# Designing an antibody Fv against a DUF3606 domain-containing protein

The target is a DUF3606 domain-containing protein from Pseudomonadota: MSDKVTISDIRRAGHCVSGAKAWFERHNLDFRDFIKNGIDEETFLASGDALGVAVVEHKRKLGNDG

The starting Fv, with its heavy chain (HC) and light chain (LC) each numbered sequentially: VH: EVQLQESGPGLAKPSQTLSLTCSVTGSSITRGTWNWIRKFPGNKLEYMGYIDFSGSTYYNPSLKSQISITRDTSKNHYYLQLNSVTTEDTATYYCARENRRKSNLGVWGTGTTVTVSS VL: DIVLTQSPASLPVSLGQRATISCRASKSFDPDIALLLHWYQQKPGQPPKPLIYLLDDLESGVPARFSGSGSGTDFTLNIHPVEEEDAATYYCQHSFDYPFTFGGGTKLEIK

The predicted pose of the binder on its target:
Amino acid sequence: MSDKVTISDIRRAGHCVSGAKAWFERHNLDFRDFIKNGIDEETFLASGDALGVAVVEHKRKLGNDG
Amino acid sequence: EVQLQESGPGLAKPSQTLSLTCSVTGSSITRGTWNWIRKFPGNKLEYMGYIDFSGSTYYNPSLKSQISITRDTSKNHYYLQLNSVTTEDTATYYCARENRRKSNLGVWGTGTTVTVSS
Amino acid sequence: DIVLTQSPASLPVSLGQRATISCRASKSFDPDIALLLHWYQQKPGQPPKPLIYLLDDLESGVPARFSGSGSGTDFTLNIHPVEEEDAATYYCQHSFDYPFTFGGGTKLEIK
């Protein structure tokens, strides 16, 4: 099972929280649930958007969530 | 369980470079995001910056000309360096790990007090 | 920088009463982003201890007499009933954006 993407991953990839909210709305994804629970990598990547790929790649670097 | 412990000189003189160490046990610093926070004598807290699992850093702009955060992964330590300190840098310094899921500062060290005076 | 202004700075309260601590943000946030507001409890000689995260979720081991709420610019920590061990300084902290900032603290004292 893929690890969850969190708002912390988005911030560390260089994106602001309001930009993330707009992105979630554009992709019909529940931002409130994301903040509270995170989102699966697979669901996040399913958008096919370059932002989602960049955030996941940043999260996967050595030392992230062990 | 993750534990953090700060160490430092206790006393520094103005214009010197302040160097602090955070010793981490129970987790590798190559995982997670590792922060510095300080508490001033008036009980105000200031977020100073982080070093993350990849070695990338963030510095509070209020400190950017002064602050450096580095690490030694073989010792599982990370460090705070403040250049050109003044008496305004007198504080208790804390290291802390971000909780990635909760988005808060989940685990804190016990703190080390540094007094900057002539 | 987002400024968090806590009030009151000092809060004397009798055992069994309600304590209400305010944290006001310098800009307004939509309800989902406002979730990124956290609370810490700090007792003398100890580091800050996480208390409430993501606005209203209690940290493990925190009793149900603690609660958090808020929206827009206004955030509240509520303690009811106040017990002896609640004497501490309480800080709000946001993770809306970097740099994270803290409120100035509220010292809860038992009368």

All structures and outcomes here are model predictions, and none has been tested experimentally.

## Trial 1: LC Leu36Phe and LC Phe100Thr

LC Leu36, in CDR-L1, rests against a hydrophobic patch formed by target Ile7, Val17 and Ile35. LC Phe100, in CDR-L3, lies against target Arg11. Computed against the starting design, our first baseline, the pair is strongly negative for binding.

LC Phe36 reaches the same patch, but LC Thr100 leaves the target, and HC Glu98 loses its salt bridge to target Arg11 and its hydrogen bond to Ser8. A poorer setting for that arginine may be the cost, though the bulkier ring on the patch could also contribute.

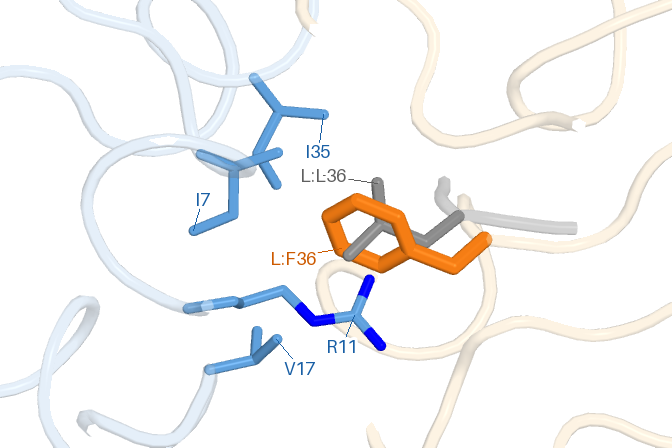
LC Leu36Phe beside target Ile7, Arg11, Val17 and Ile35, with the old side chain in gray, the new one in orange and target residues in blue. Here and below, any dashes link polar atoms that lie close in one sampled model; some don't hold up in repeat predictions, and the text doesn't count them.

## Trial 2: HC Arg100Gln and LC Asp32Ile

HC Arg100, in CDR-H3, forms salt bridges with target Asp9 and Asp65 and hydrogen bonds with Lys4, Thr6 and Ser8, but sits near the positive Arg12 and Lys59. LC Asp32 pairs with target Lys21 and Arg32 and touches Phe31. With both mutations engineered in, the target is predicted to find the Fv a much looser partner.

HC Gln100 hydrogen-bonds to target Asp9 and Arg12, while LC Ile32 keeps only the packing against Phe31 and Arg32. Both positions give up their salt bridges, so either could be responsible.

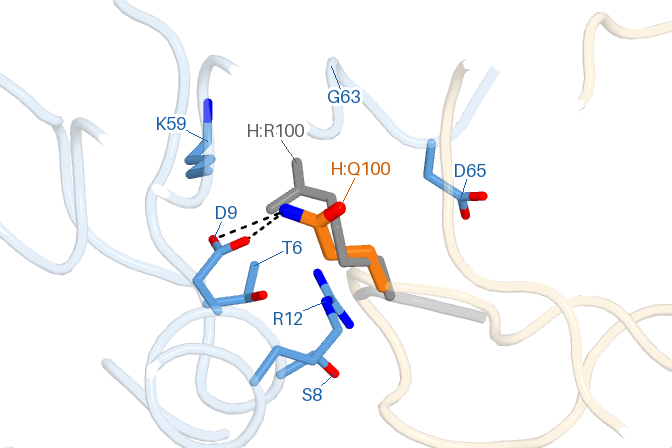
HC Arg100Gln with target Thr6, Ser8, Asp9, Arg12, Lys59 and Asp65.

## Trial 3: HC Phe53His and HC Gly106Ala

HC Phe53, in CDR-H2, leans on target His58 and Lys61, while HC Gly106, in CDR-H3, makes no lasting contact. The modelled variant shows stronger binding than the baseline and replaces it.

HC His53 still offers a flat ring to target His58, and adds hydrogen bonds to the backbone of His58, Lys59 and Lys61. Nearby, HC Asp52 gains a hydrogen bond to target His58 and HC Ser54 meets Lys61. A polar ring seems to suit this exposed backbone, although HC Ala106 could help indirectly by stiffening its loop.

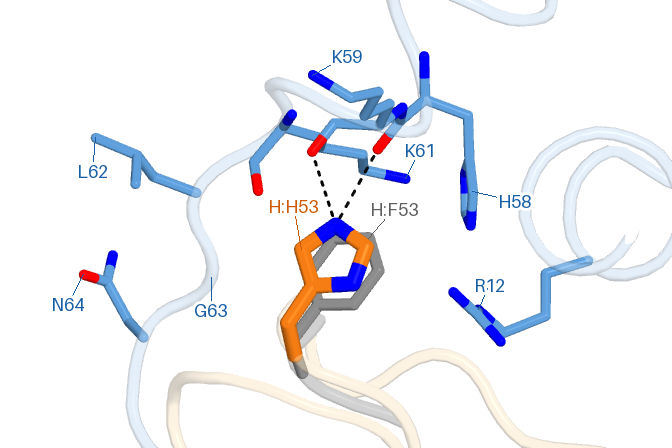
HC Phe53His with target residues including His58, Lys59 and Lys61.

## Trial 4: LC Leu36Ile and LC Tyr98Leu

LC Leu36 covers the target's hydrophobic patch, and LC Tyr98, in CDR-L3, lies along target Arg11. This variant's predicted grip is about as tight as before, so the baseline stays.

LC Ile36 keeps target Val17 and Ile35 but lets go of Ile7, and LC Leu98 takes over the contact with Arg11. The patch apparently tolerates a similar-sized aliphatic residue, and LC position 98 seems not to need a ring.

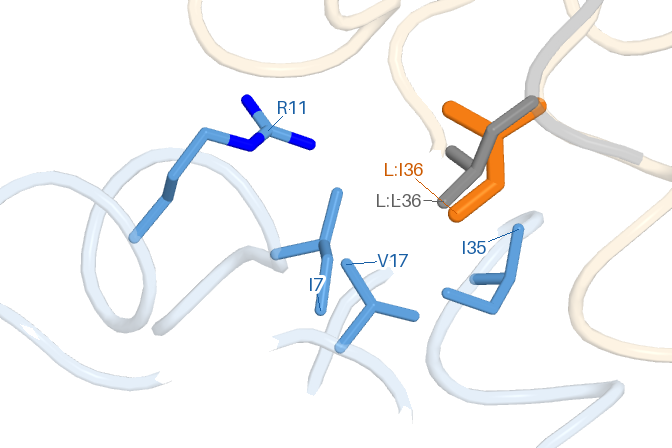
LC Leu36Ile with target Ile7, Arg11, Val17 and Ile35.

## Trial 5: HC Ser54Glu and LC Leu36Ala

HC Ser54 touches target Lys61, and LC Leu36 sits on Ile7, Val17 and Ile35. Note that together these mutations greatly weaken predicted affinity.

LC Ala36 is too short to reach the patch. HC Glu54 touches target Lys61 without forming a salt bridge, while HC Asp52 and HC His53 lose their hold on target His58. Both the uncovered patch and the disturbed CDR-H2 are plausible causes.

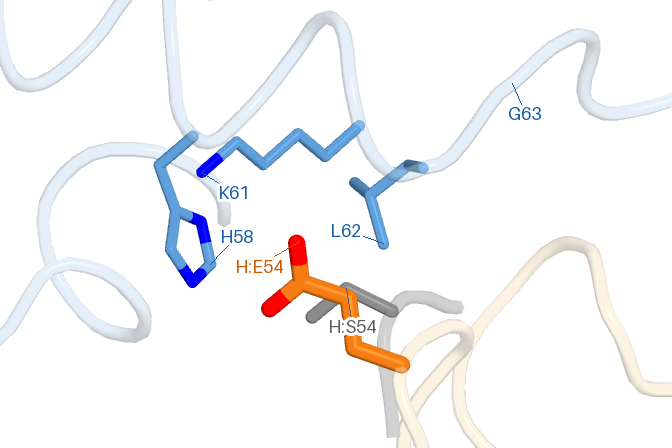
HC Ser54Glu with target His58, Lys61, Leu62 and Gly63.

## Trial 6: LC Ser95Phe and LC Phe96Tyr

In CDR-L3, LC Ser95 makes a backbone hydrogen bond to target Arg11, and LC Phe96 just grazes Arg11 and Val17. Computed against the baseline, the pair is negative for binding.

LC Phe95 now presses on target Arg11, while LC Tyr96 picks up the backbone hydrogen bond and meets Val17. However, Arg11 loses its salt bridge with HC Glu98 and its hydrogen bond with HC Ser103. The added bulk probably draws it away from these polar partners.

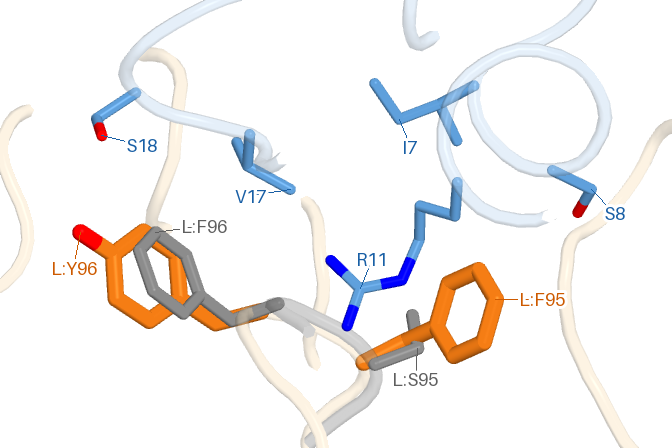
LC Ser95Phe and LC Phe96Tyr with target Ile7, Ser8, Arg11, Val17 and Ser18.

## Trial 7: HC Thr33Val and LC Phe96Tyr

HC Thr33, in CDR-H1, touches and hydrogen-bonds to target Arg12. LC Phe96 is at the fringe of target Arg11 and Val17. Given these mutations, the target is expected to find the Fv a looser partner.

Valine has threonine's shape without the hydroxyl, so HC Val33 keeps the packing and loses the hydrogen bond. CDR-H2 also slips off target His58, and LC Tyr96 touches Val17. Target Arg12 likely prefers a polar partner, but LC Phe96Tyr appears in this loss and the previous one, so it remains a suspect.

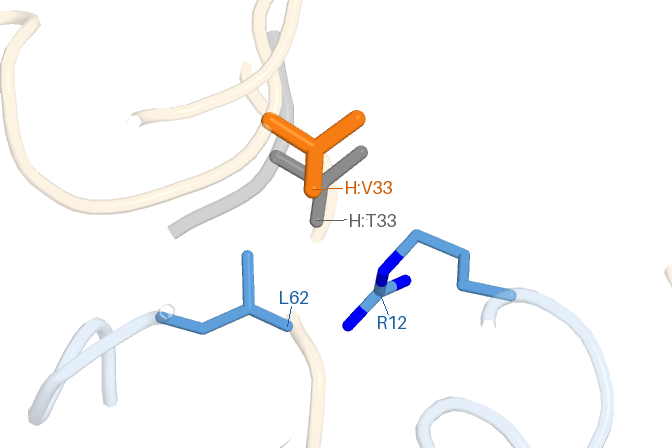
HC Thr33Val with target Arg12 and Leu62.

## Trial 8: HC Arg100Tyr and LC Asp32Glu

In the baseline, HC Arg100 pairs with target Asp9 and bonds to Lys4, Thr6 and Ser8, still close to Arg12 and Lys59. LC Asp32 bridges target Lys21 and Arg32. Predicted binding is on par with the baseline, which is retained.

HC Tyr100 contacts only target Thr6, while LC Glu32 keeps the Lys21 salt bridge and still lies against Phe31 and Arg32. The binder's arginine thus looks dispensable, perhaps because repulsion offsets its bonds. That points to the lost LC charge as the likelier problem in trial 2.

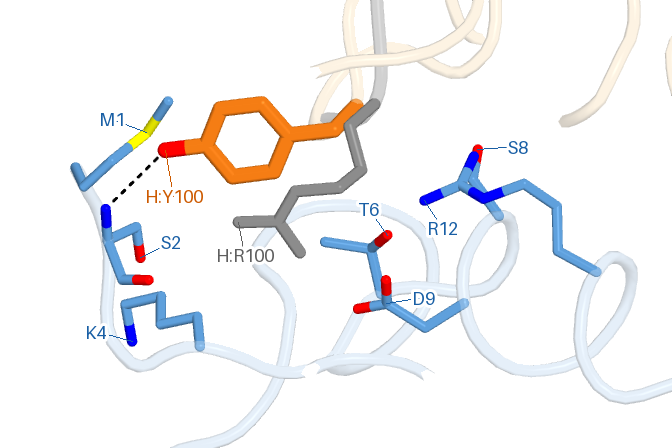
HC Arg100Tyr with target residues including Lys4, Thr6, Ser8, Asp9 and Arg12.

## Trial 9: HC Thr33Glu and HC Arg100Ser

Both positions lie near target Arg12: HC Thr33 hydrogen-bonds to it, and HC Arg100 brings a positive charge alongside it while pairing with Asp9. The variant's modelled grip is tighter than before, and it becomes the baseline.

HC Glu33 forms a salt bridge with target Arg12, and HC Asp52 moves against that residue too. HC Ser100 gives up target Asp9 and Lys4 but keeps backbone hydrogen bonds to Thr6 and Ser8. Adding an acid and removing a base plausibly work together on this arginine-rich surface, though their shares cannot be separated.

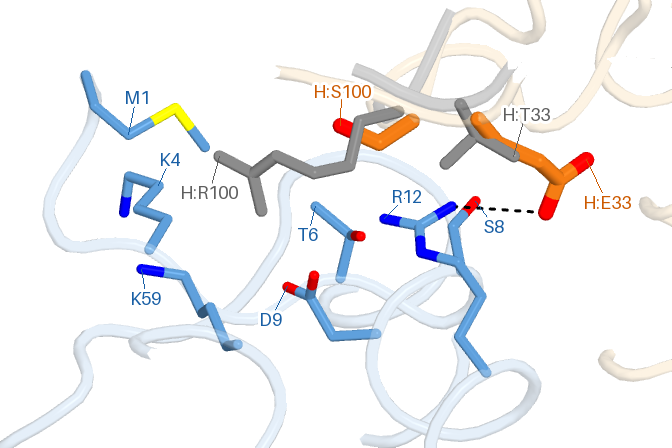
HC Arg100Ser and HC Thr33Glu with target residues including Thr6, Ser8, Asp9, Arg12 and Lys59.

## Trial 10: LC Ser95Asn and LC Tyr98Leu

LC Ser95 bonds to target Arg11 through its backbone, and LC Tyr98 lies against the same arginine. Here the pair improves predicted affinity, and both mutations are carried forward.

LC Asn95 loses that bond and only brushes target Val17, while LC Leu98 stays on Arg11. HC Glu33 now pairs with Arg11 as well, although HC Ser103 releases it, and HC Ser100 gains a hydrogen bond to target Arg12. The benefit may be indirect, with the arginines settling nearer their HC partners. LC Tyr98Leu was part of a neutral pair in trial 4, so LC Asn95 or the new background may matter.

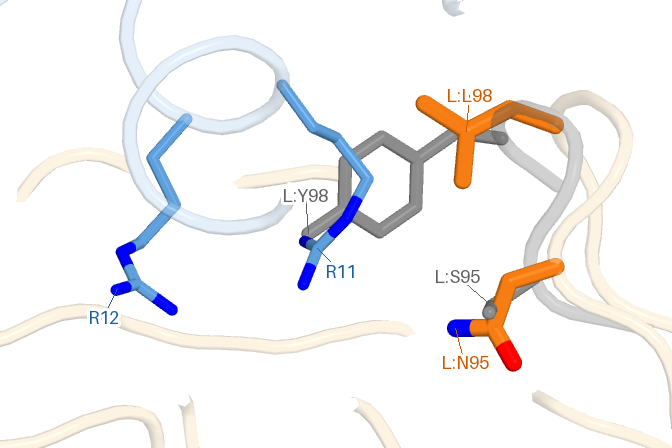
LC Tyr98Leu and LC Ser95Asn with target Arg11 and Arg12.

## Trial 11: HC Ser100Arg and LC Ile33Gln

HC Ser100 hydrogen-bonds to target Thr6 and Arg12. LC Ile33, in CDR-L1, nestles against target Val17, Ser18 and Lys21. Relative to the baseline, the computed effect on binding is negative.

The restored HC Arg100 regains target Asp9 and Lys4 but again approaches Arg12 and Lys59, and both HC Glu33 and HC Glu98 lose their salt bridges to Arg11. LC Gln33 trades its packing for a hydrogen bond to target Ser18. Charge crowding and lost hydrophobic contact could each contribute.

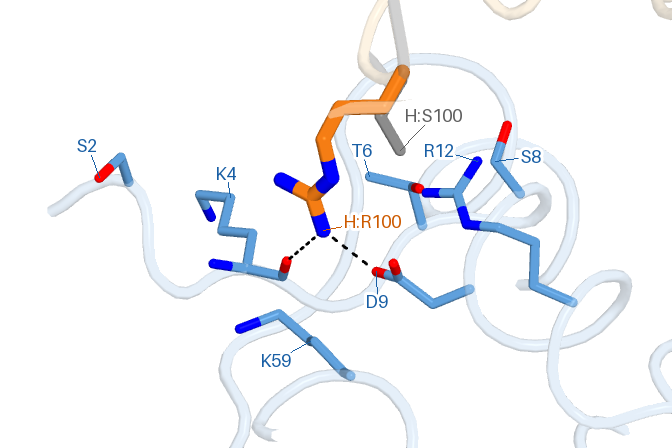
HC Ser100Arg with target residues including Lys4, Thr6, Asp9, Arg12 and Lys59.

## Trial 12: HC Tyr50Met and LC Asp32Tyr

HC Tyr50, in CDR-H2, rests against target Arg12, and LC Asp32 pairs with Lys21 and Arg32. If these mutations go in, the target is predicted to find the Fv a far looser partner.

HC Met50 falls out of contact, and the HC glutamates lose target Arg11. LC Tyr32 touches target Lys21, Phe31 and Arg32 but cannot form salt bridges. As in trial 2, removing this acid accompanies a large loss, though the missing HC ring may share the blame.

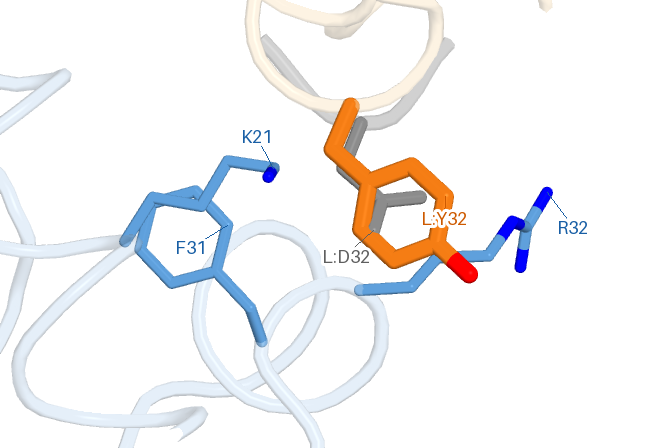
LC Asp32Tyr with target Lys21, Phe31 and Arg32.

## Trial 13: HC Tyr50Trp and LC Leu98Ser

HC Tyr50 contacts target Arg12, and LC Leu98 contacts Arg11. The variant is expected to bind about as well as the baseline, which stays in place.

HC Trp50 keeps the Arg12 contact that methionine lost, consistent with arginine's affinity for aromatic faces. LC Ser98 no longer reaches the target, so that contact seems minor unless the tryptophan compensates.

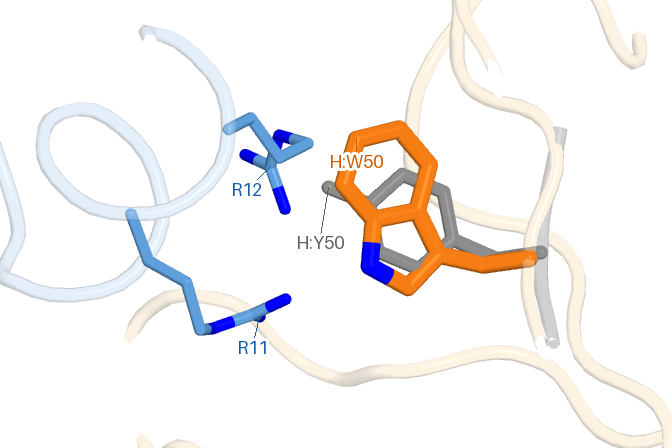
HC Tyr50Trp with target Arg11 and Arg12.

## Trial 14: LC Asp30Tyr and LC Leu36Phe

LC Asp30 forms a salt bridge with target Lys21, and LC Leu36 occupies the Ile7, Val17 and Ile35 patch. The predicted grip is much looser than before.

The complex cannot be modelled reliably, so there are no contacts to explain the result. Tyrosine necessarily forfeits the salt bridge, and LC Leu36Phe features in a second large loss, but neither mutation is tested alone.

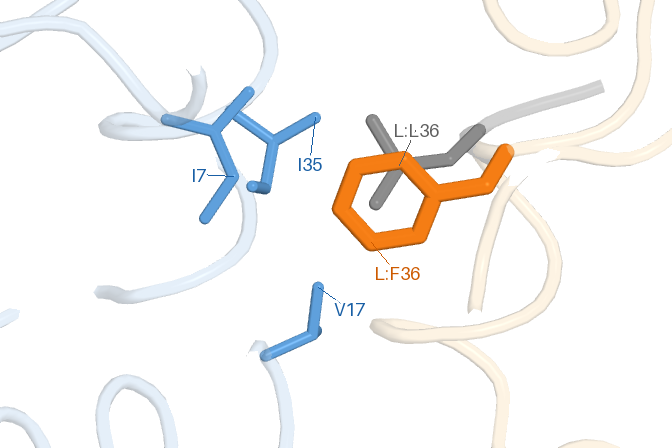
LC Leu36Phe with target Ile7, Val17 and Ile35.

## Trial 15: HC Ser54Thr and LC Leu35Asp

HC Ser54 touches target Lys61, while LC Leu35 lies across Arg32, Ile35 and Lys36. These mutations leave predicted affinity essentially as is, and are not kept.

HC Thr54 adds contact with target His58 and a backbone hydrogen bond to Asn64. LC Asp35 gives up target Ile35 but gains a salt bridge to Arg32. At this border between hydrophobic and basic surface, the trade may be roughly even.

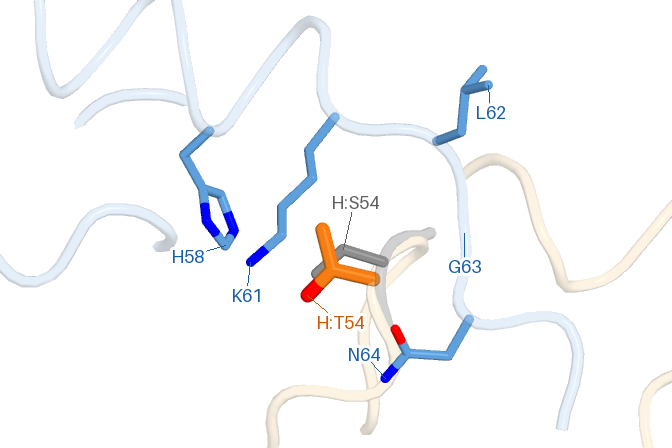
HC Ser54Thr with target residues including His58, Lys61 and Asn64.

## Trial 16: HC His53Trp and HC Ser54Leu

HC His53 rests on target His58 and hydrogen-bonds to the backbone of His58 and Lys59, while HC Ser54 meets Lys61. The computed comparison with the baseline is negative for binding.

HC Trp53 turns toward target Arg12 and Leu62 and loses those hydrogen bonds, and HC Leu54 touches His58 and Lys61. HC Glu33 and HC Asp52 no longer pack against target Arg12. The larger residues seem to displace well-placed polar ones.

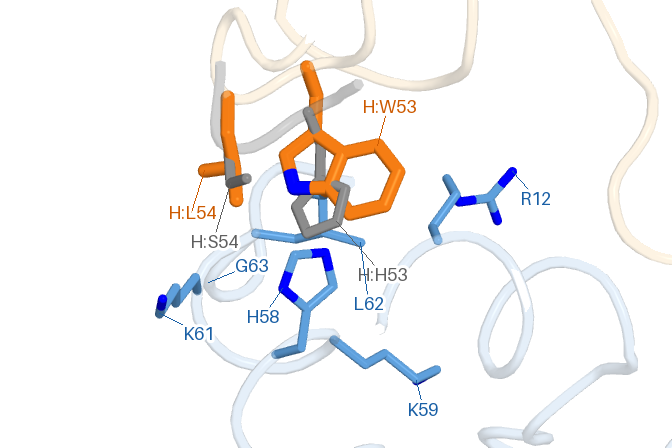
HC His53Trp and HC Ser54Leu with target residues including Arg12, His58, Lys59, Lys61 and Leu62.

## The resulting design

The best design comes from trial 10 and carries HC Thr33Glu, Phe53His, Arg100Ser and Gly106Ala, plus LC Ser95Asn and Tyr98Leu. It is predicted to bind far better than the start, with a confidently modelled interface.

Its sequence: VH: EVQLQESGPGLAKPSQTLSLTCSVTGSSITRGEWNWIRKFPGNKLEYMGYIDHSGSTYYNPSLKSQISITRDTSKNHYYLQLNSVTTEDTATYYCARENSRKSNLAVWGTGTTVTVSS VL: DIVLTQSPASLPVSLGQRATISCRASKSFDPDIALLLHWYQQKPGQPPKPLIYLLDDLESGVPARFSGSGSGTDFTLNIHPVEEEDAATYYCQHNFDLPFTFGGGTKLEIK

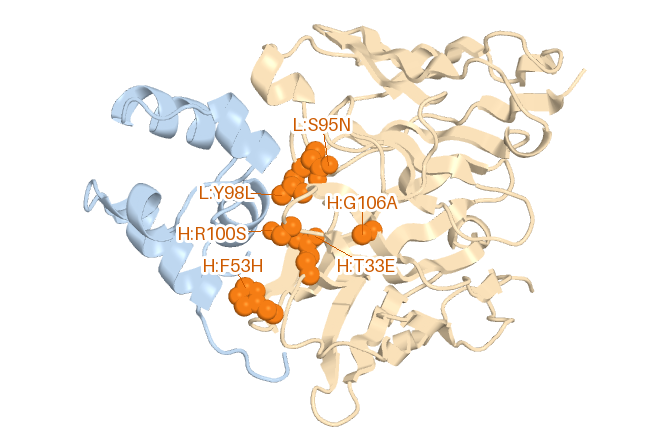
The final complex, with the target in pale blue, the binder in pale orange and side chains that differ from the start as orange spheres.

## What this target wants

The predictions favor acids facing the target's basic residues. HC Glu33 and HC Glu98 hold target Arg11 and Arg12, flanked by rings at HC 50 and LC 100, with a small neutral serine at HC 100. LC Asp30 and LC Asp32 engage target Lys21, the latter also Arg32. LC Asp56 and LC Asp57 pair with target Lys36, though neither is varied here.

On the target's Ile7, Val17 and Ile35 patch, the models favor leucine or isoleucine at LC 36, with LC Ile33 alongside. Near target His58 and Lys59, they favor histidine at HC 53 and a small polar residue at HC 54. LC 35 and LC 98 look more forgiving.

Since every trial pairs mutations, the cautions are inferences: avoid removing the CDR-L1 acids, putting alanine or phenylalanine at LC 36, restoring a positive charge beside target Arg12, or adding bulk at HC 53 and 54 or LC 95 and 96.